# Fitting a helical minibinder to CopZ

How can a binder cover a long helix whose oily side chains lie among charged ones? It must shield the hydrocarbon from water while leaving each charge solvated or paired. That is the problem posed by this site on the copper chaperone CopZ of *Desulfobaculum bizertense*.

Target sequence: MSGLTREAGNKLKQVMKLGKQRRDNRVAALEKEMGKSLYKLVVKGMSCQHCVAAVTEALAKVSGLSSVSVDLEKGVASFYSDSEPDYAVLKDAVESIGFDAGDLVQ

Starting binder: DKELIKEFKEFKELVKEVLNYIIEEINVINYIINKIKKHSPKSSIEHTIELKNSFIEMVDEEMEDMIKLIKILIDLYKKLMEKLKKQ

Backbone model:
Amino acid sequence: MSGLTREAGNKLKQVMKLGKQRRDNRVAALEKEMGKSLYKLVVKGMSCQHCVAAVTEALAKVSGLSSVSVDLEKGVASFYSDSEPDYAVLKDAVESIGFDAGDLVQ
Amino acid sequence: DKELIKEFKEFKELVKEVLNYIIEEINVINYIINKIKKHSPKSSIEHTIELKNSFIEMVDEEMEDMIKLIKILIDLYKKLMEKLKKQ
């Protein structure tokens, strides 16, 4: 009956509409992430892997940073951002847990 | 039956709409694959893994939607075939 086909058609159109919207949002988020640049922050006073974990967690809480990685031997935290992060925010994040912020470089 | 023939013609058009949607989604998947491949040599291992995991999540969501669409079409087909058997 045309009622069966109309009902199925409405369900199909709703699934496709919502699916396209969700996909477009995902594509936009992926393209934004791929547009980010790498930044490095010197972090002084780190002596062990517990320090690395603490700095990683603190920087991960900073809005706009992603893919935070800390190199203990070099004393450097690396992360991605759309633009140069506010140094004061990075400094506060690192210093609030007991370490000194050094240079921020790209 | 004229009405049943019309319903099968409408079913055919719905199948075409779903197929066109699936083709579009495959093209988007290919587009993102190529973008990530071009991006990976310029990026850290950690960032590349993050991008790949996000992409996998997107593909999983798209596959779930495609499965829903196919199930709706199969359900409609079965109902139409049942009507055909009854006249």

All structures and outcomes here are computed predictions of the interface, not measurements. Each candidate changes binder residues in the working design, the best so far, and is compared with it.

## Histidine in place of Tyr21, threonine in place of Ser43

After these changes, the binder is predicted to hold the target about as tightly as the working design does. His21 keeps a ring against target Met16, while Thr43 adds a hydrogen bond to target Tyr80. Neither change is kept.

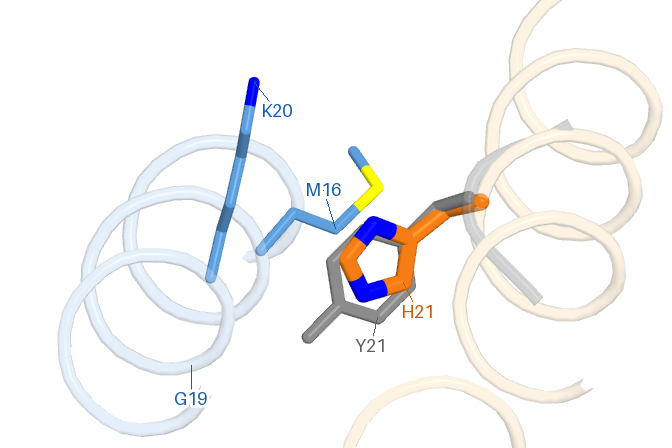
Histidine (orange) in place of binder Tyr21 (gray), with target Met16, Gly19 and Lys20 (blue). Only one of the repeated predictions is pictured each time, with dashes for its possible hydrogen bonds; the text follows the consensus of the predictions, so the two can differ.

## Glutamine in place of Glu7, alanine in place of Val28

Predicted affinity is neither gained nor lost. Gln7 hydrogen-bonds to target Ser2, and the smaller Ala28 still reaches target Arg23, but binder Glu61 loses its salt bridge to target Arg22. The working design stands.

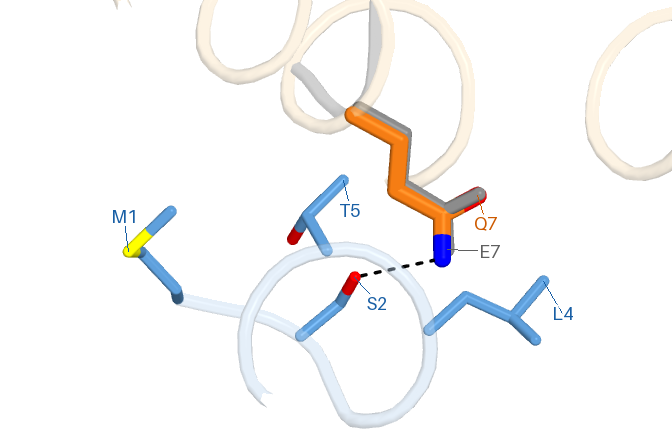
Glutamine in place of binder Glu7, with target Met1, Ser2, Leu4 and Thr5.

## Serine in place of Phe11, tryptophan in place of Phe55

Set against the working design, this candidate is indistinguishable in modelled binding. Old and new side chains alike only graze target Thr5 and Leu30, respectively, which may explain why size matters little. Both changes are dropped.

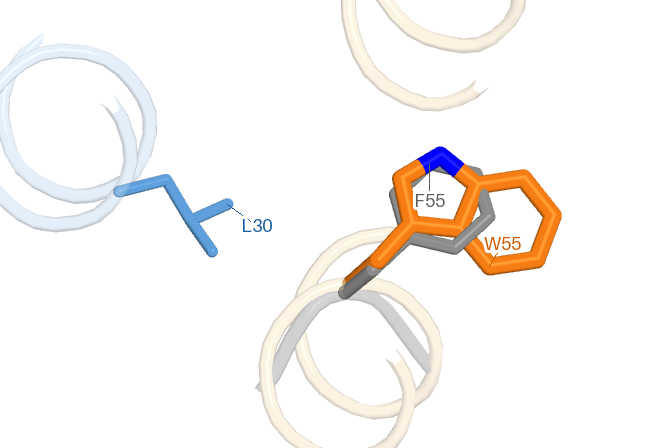
Tryptophan in place of binder Phe55, with target Leu30.

## Phenylalanine in place of Tyr31, His39 and Glu46, alanine in place of Leu51

Binding is expected to be on par with the working design. The phenylalanines forfeit hydrogen bonds to the target's Glu31, Met34 backbone and Ser69, and Ala51 touches target Glu33 but no longer Met34. New contacts, including a hydrogen bond from binder Thr48 to target Glu33, may compensate. Nothing carries forward.

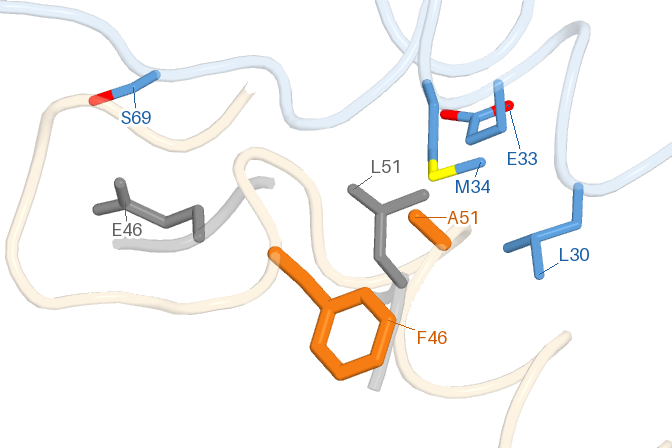
Alanine and phenylalanine in place of binder Leu51 and Glu46, with target Leu30, Glu33, Met34 and Ser69.

## Tryptophan in place of Tyr21, valine in place of Leu69

Computed affinity is maintained. The broader Trp21 reaches target Lys20 as well as Met16, while the shorter Val69 keeps target Leu12 and Val15 but loses Met16. Gain and loss may cancel, and neither change is adopted.

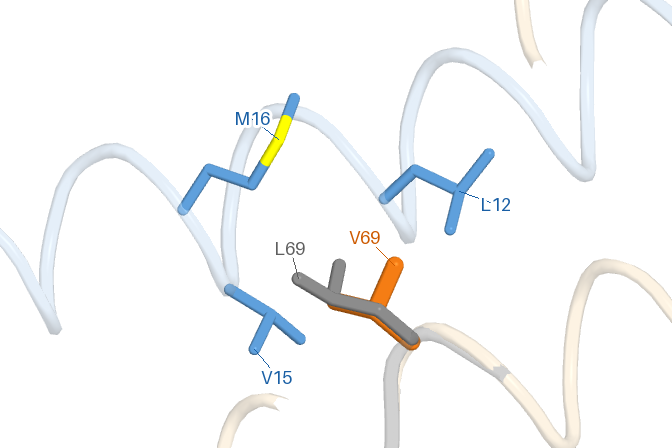
Valine in place of binder Leu69, with target Leu12, Val15 and Met16.

## Tyrosine in place of Ile32 and Asp65, tryptophan in place of His39, glutamate in place of Met58

The predicted hold is about as tight as the working design's. Tyr65 trades a salt bridge for packing against target Val15, Leu18, Gly19 and Arg22. Tyr32 gains a hydrogen bond to target Glu31 as binder Tyr31 loses one, while Trp39 and Glu58 keep their predecessors' contacts. Lost polar pairings may offset the added packing. The candidate is set aside.

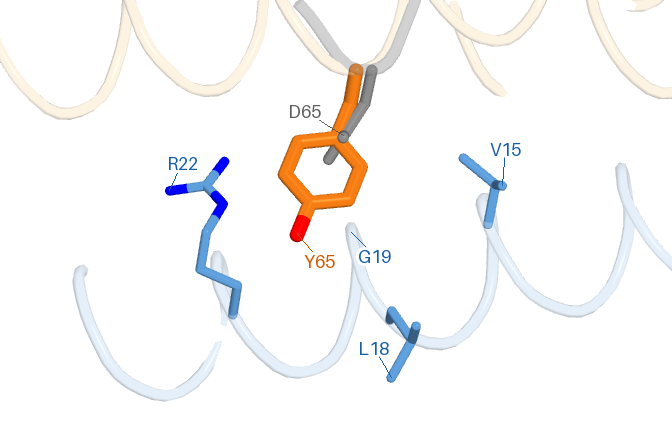
Tyrosine in place of binder Asp65, with target Val15, Leu18, Gly19 and Arg22.

## Tyrosine in place of Phe55, methionine in place of Leu69

These changes bring neither gain nor loss in predicted affinity. Met69, hydrophobic like leucine, covers the same target residues, Leu12, Val15 and Met16, and Tyr55 remains peripheral. The working design stays.

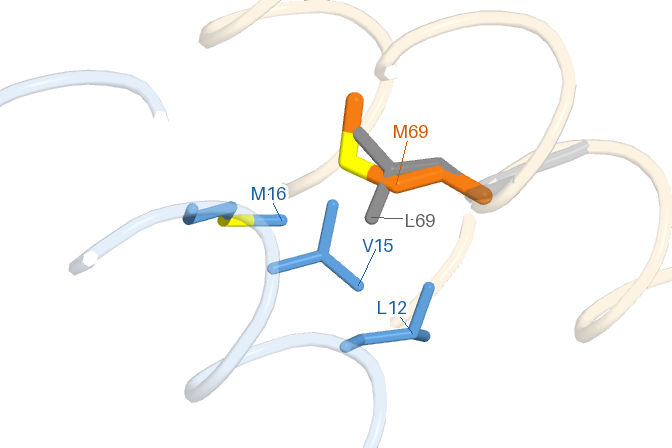
Methionine in place of binder Leu69, with target Leu12, Val15 and Met16.

## Aspartate in place of Glu17, asparagine in place of Asp65, isoleucine in place of Met66, glutamate in place of Lys68

In modelled binding, this candidate cannot be told from the working design. Neutral Asn65 exchanges the salt bridge with target Arg22 for a hydrogen bond to the backbone of target Val15, a residue Glu68 now leans against. Asp17 and Ile66 make little or no contact. None is retained.

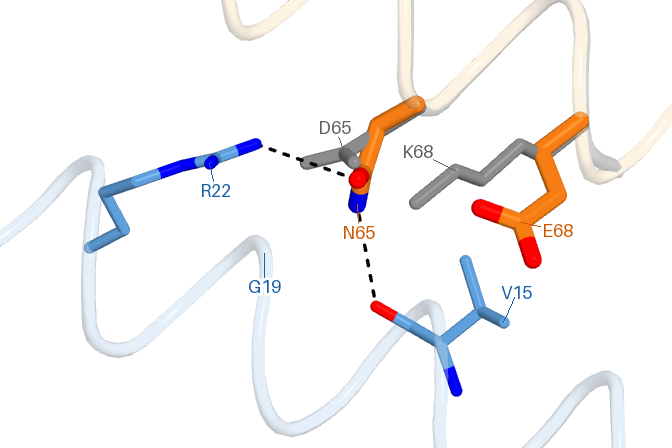
Asparagine and glutamate in place of binder Asp65 and Lys68, with target Val15, Gly19 and Arg22.

## Aspartate in place of Glu7, arginine in place of Ser44

This candidate is expected to roughly match the working design. Asp7 hydrogen-bonds to target Ser2. The long Arg44 keeps target Tyr80 and also reaches Leu38, Ser67 and Ser78, perhaps paying for those contacts in lost flexibility. Both changes are left behind.

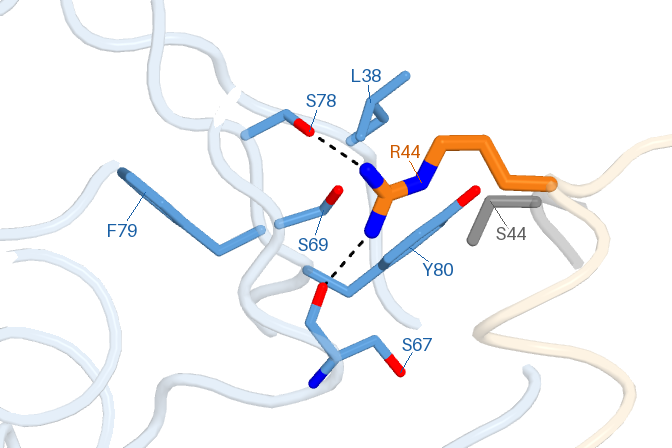
Arginine in place of binder Ser44, with target Leu38, Ser67, Ser78 and Tyr80.

## Alanine in place of Tyr21, glutamate in place of Leu51, valine in place of Glu61, methionine in place of Leu76

Predicted affinity worsens greatly. The binder cannot be placed reliably, so explanations rest on the old contacts. Glu51 could repel target Glu33, Val61 cannot form salt bridges with target Arg22 and Arg26, and Ala21 lacks the ring that covers target Met16. Met76 may fit differently against target Leu4, Thr5 and Ala8. No single change can be blamed, and all are discarded.

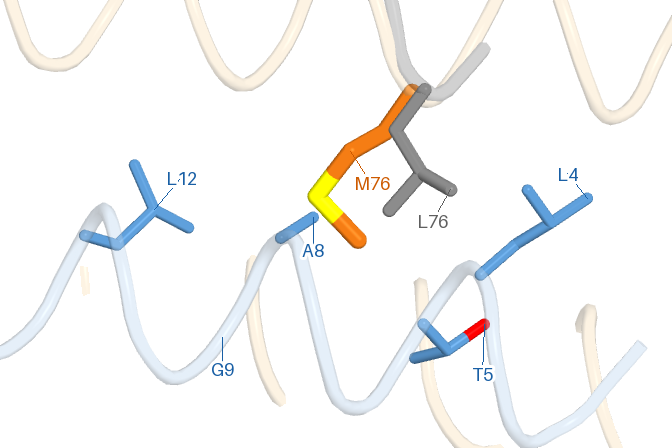
Methionine in place of binder Leu76, laid onto the working design's pose, with target Leu4, Thr5, Ala8, Gly9 and Leu12.

## Leucine in place of Ile33, asparagine in place of Glu50, methionine in place of Ser54, tyrosine in place of Met58

After these changes, the binder is predicted to hold the target more tightly than the working design does. Where Glu50 puts a negative charge beside target Glu33, Asn50 offers a hydrogen bond. Met54 extends coverage from target Leu30 to Ala29 and Glu33, and Tyr58 from target Arg26 to Arg23, Val27 and Leu30. Leu33 makes no lasting contact. Relieved repulsion and broader packing plausibly contribute, though neither is isolated. This becomes the working design.

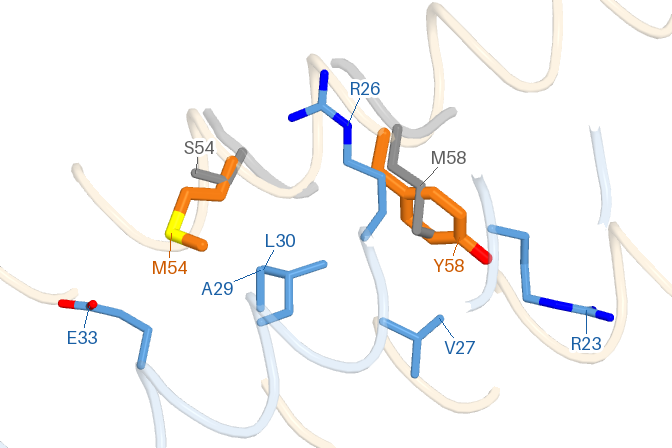
Tyrosine and methionine in place of binder Met58 and Ser54, with target Arg23, Arg26, Val27, Ala29, Leu30 and Glu33.

## Serine in place of Ile32, glycine in place of Asn50

Computed affinity is neither gained nor lost. Ser32 only brushes target Val27, and Gly50 gives up the hydrogen bond to target Glu33, suggesting that this bond is dispensable. The working design keeps Ile32 and Asn50.

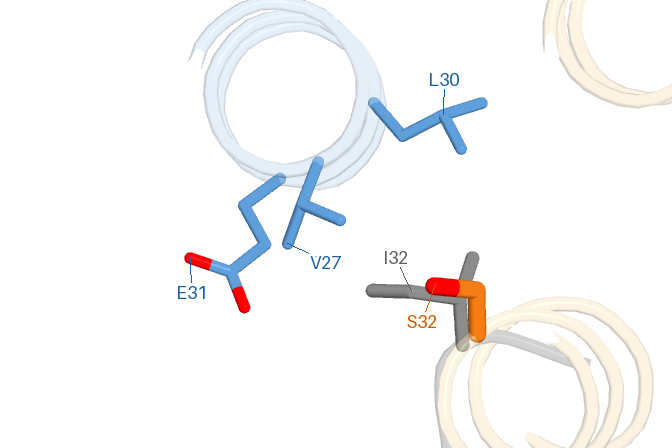
Serine in place of binder Ile32, with target Val27, Leu30 and Glu31.

## Methionine in place of Glu10, glycine in place of Ile36

Compared with the working design, predicted binding is indistinguishable. Met10 touches target Met1 in addition to Thr5, while Gly36, lacking a side chain, largely releases target Met34. Neither is kept.

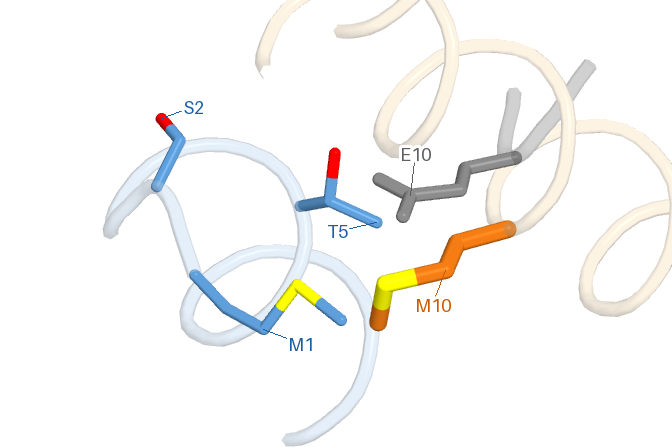
Methionine in place of binder Glu10, with target Met1, Ser2 and Thr5.

## Aspartate in place of Glu7, Glu25 and Glu57, alanine in place of Ile32

Expected binding is level with the working design. Asp7 still contacts target Met1 and Asp25 still pairs with target Arg23, but the shortened Asp57 loses its salt bridge to target Arg26, and Ala32 leaves target Val27. The contacts do not clearly explain this tolerance. The changes are dropped.

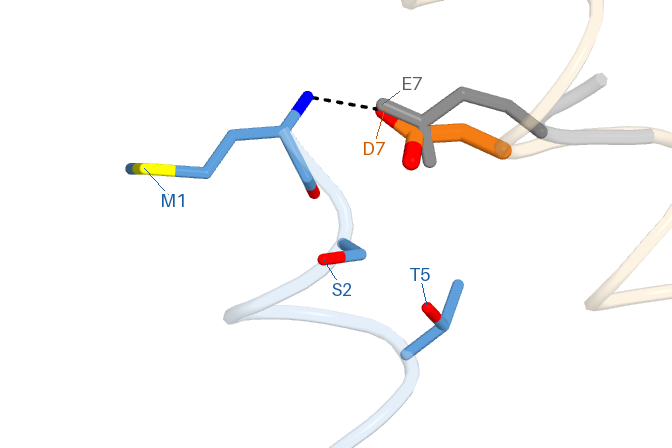
Aspartate in place of binder Glu7, with target Met1, Ser2 and Thr5.

## Methionine in place of Leu14, alanine in place of Glu46

Predicted affinity improves. Met14 keeps target Leu12 and touches Thr5 instead of Gly9. Ala46 stays against target Ser67 but gives up the hydrogen bond to Ser69. Flexible methionine may fit better, and alanine may avoid the cost of partly burying a charge, but the contacts do not settle the cause. Both enter the working design.

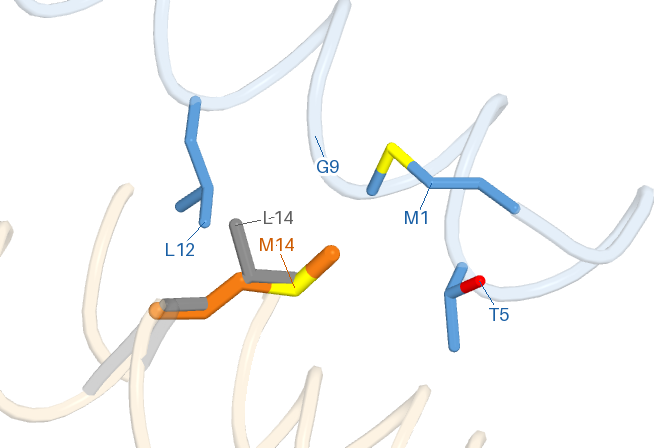
Methionine in place of binder Leu14, with target Met1, Thr5, Gly9 and Leu12.

## Glutamine in place of Glu25, lysine in place of Tyr31

The modelled binder holds on about as tightly as the working design. Gln25 swaps a salt bridge with target Arg23 for a hydrogen bond, and Lys31 loses only a glancing contact with target Glu31. Neither is adopted.

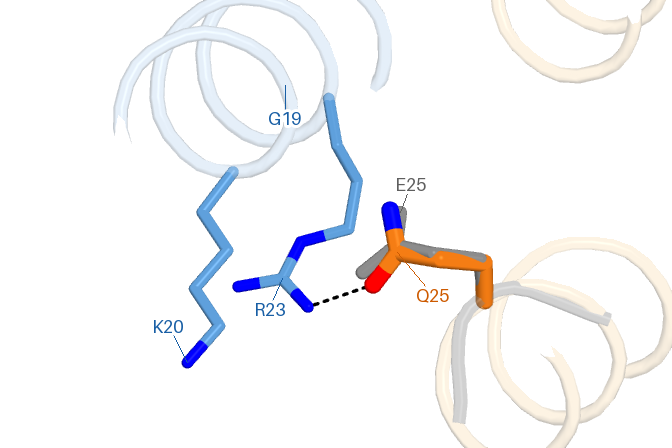
Glutamine in place of binder Glu25, with target Gly19, Lys20 and Arg23.

## What the target wants from a binder

The best design overall carries Met14, Leu33, Ala46, Asn50, Met54 and Tyr58. It is predicted to bind better than the start, with a confidently modelled interface.

Final binder: DKELIKEFKEFKEMVKEVLNYIIEEINVINYILNKIKKHSPKSSIAHTINLKNMFIEYVDEEMEDMIKLIKILIDLYKKLMEKLKKQ

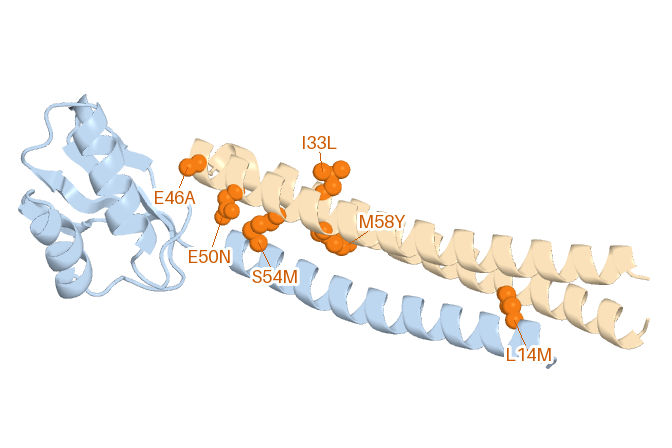
The final complex, with the target pale blue, the binder pale orange and side chains that differ from the start as orange spheres.

The predictions favor hydrophobic side chains at binder positions 14, 18, 69, 72, 73 and 76, covering the target from Leu4 to Met16, with a ring at position 21. They also favor the combination of bulky binder Met54 and Tyr58 around target Leu30 with an uncharged position 50, and small Ala46 together with Met14. Because these changes arrive in groups, their individual worth is unknown.

Binder acids at 25, 57, 61 and 65 pair with target Arg22, Arg23 and Arg26, although several of these salt bridges appear expendable. Binder Ser44 and His47 rest against target Tyr80, and binder His39 and Leu51 against target Met34.

The predictions suggest avoiding negative charge near target Glu33, particularly while also stripping the binder's ring at 21 and acid at 61. Extra hydrogen bonds at the rim bring no evident predicted gain.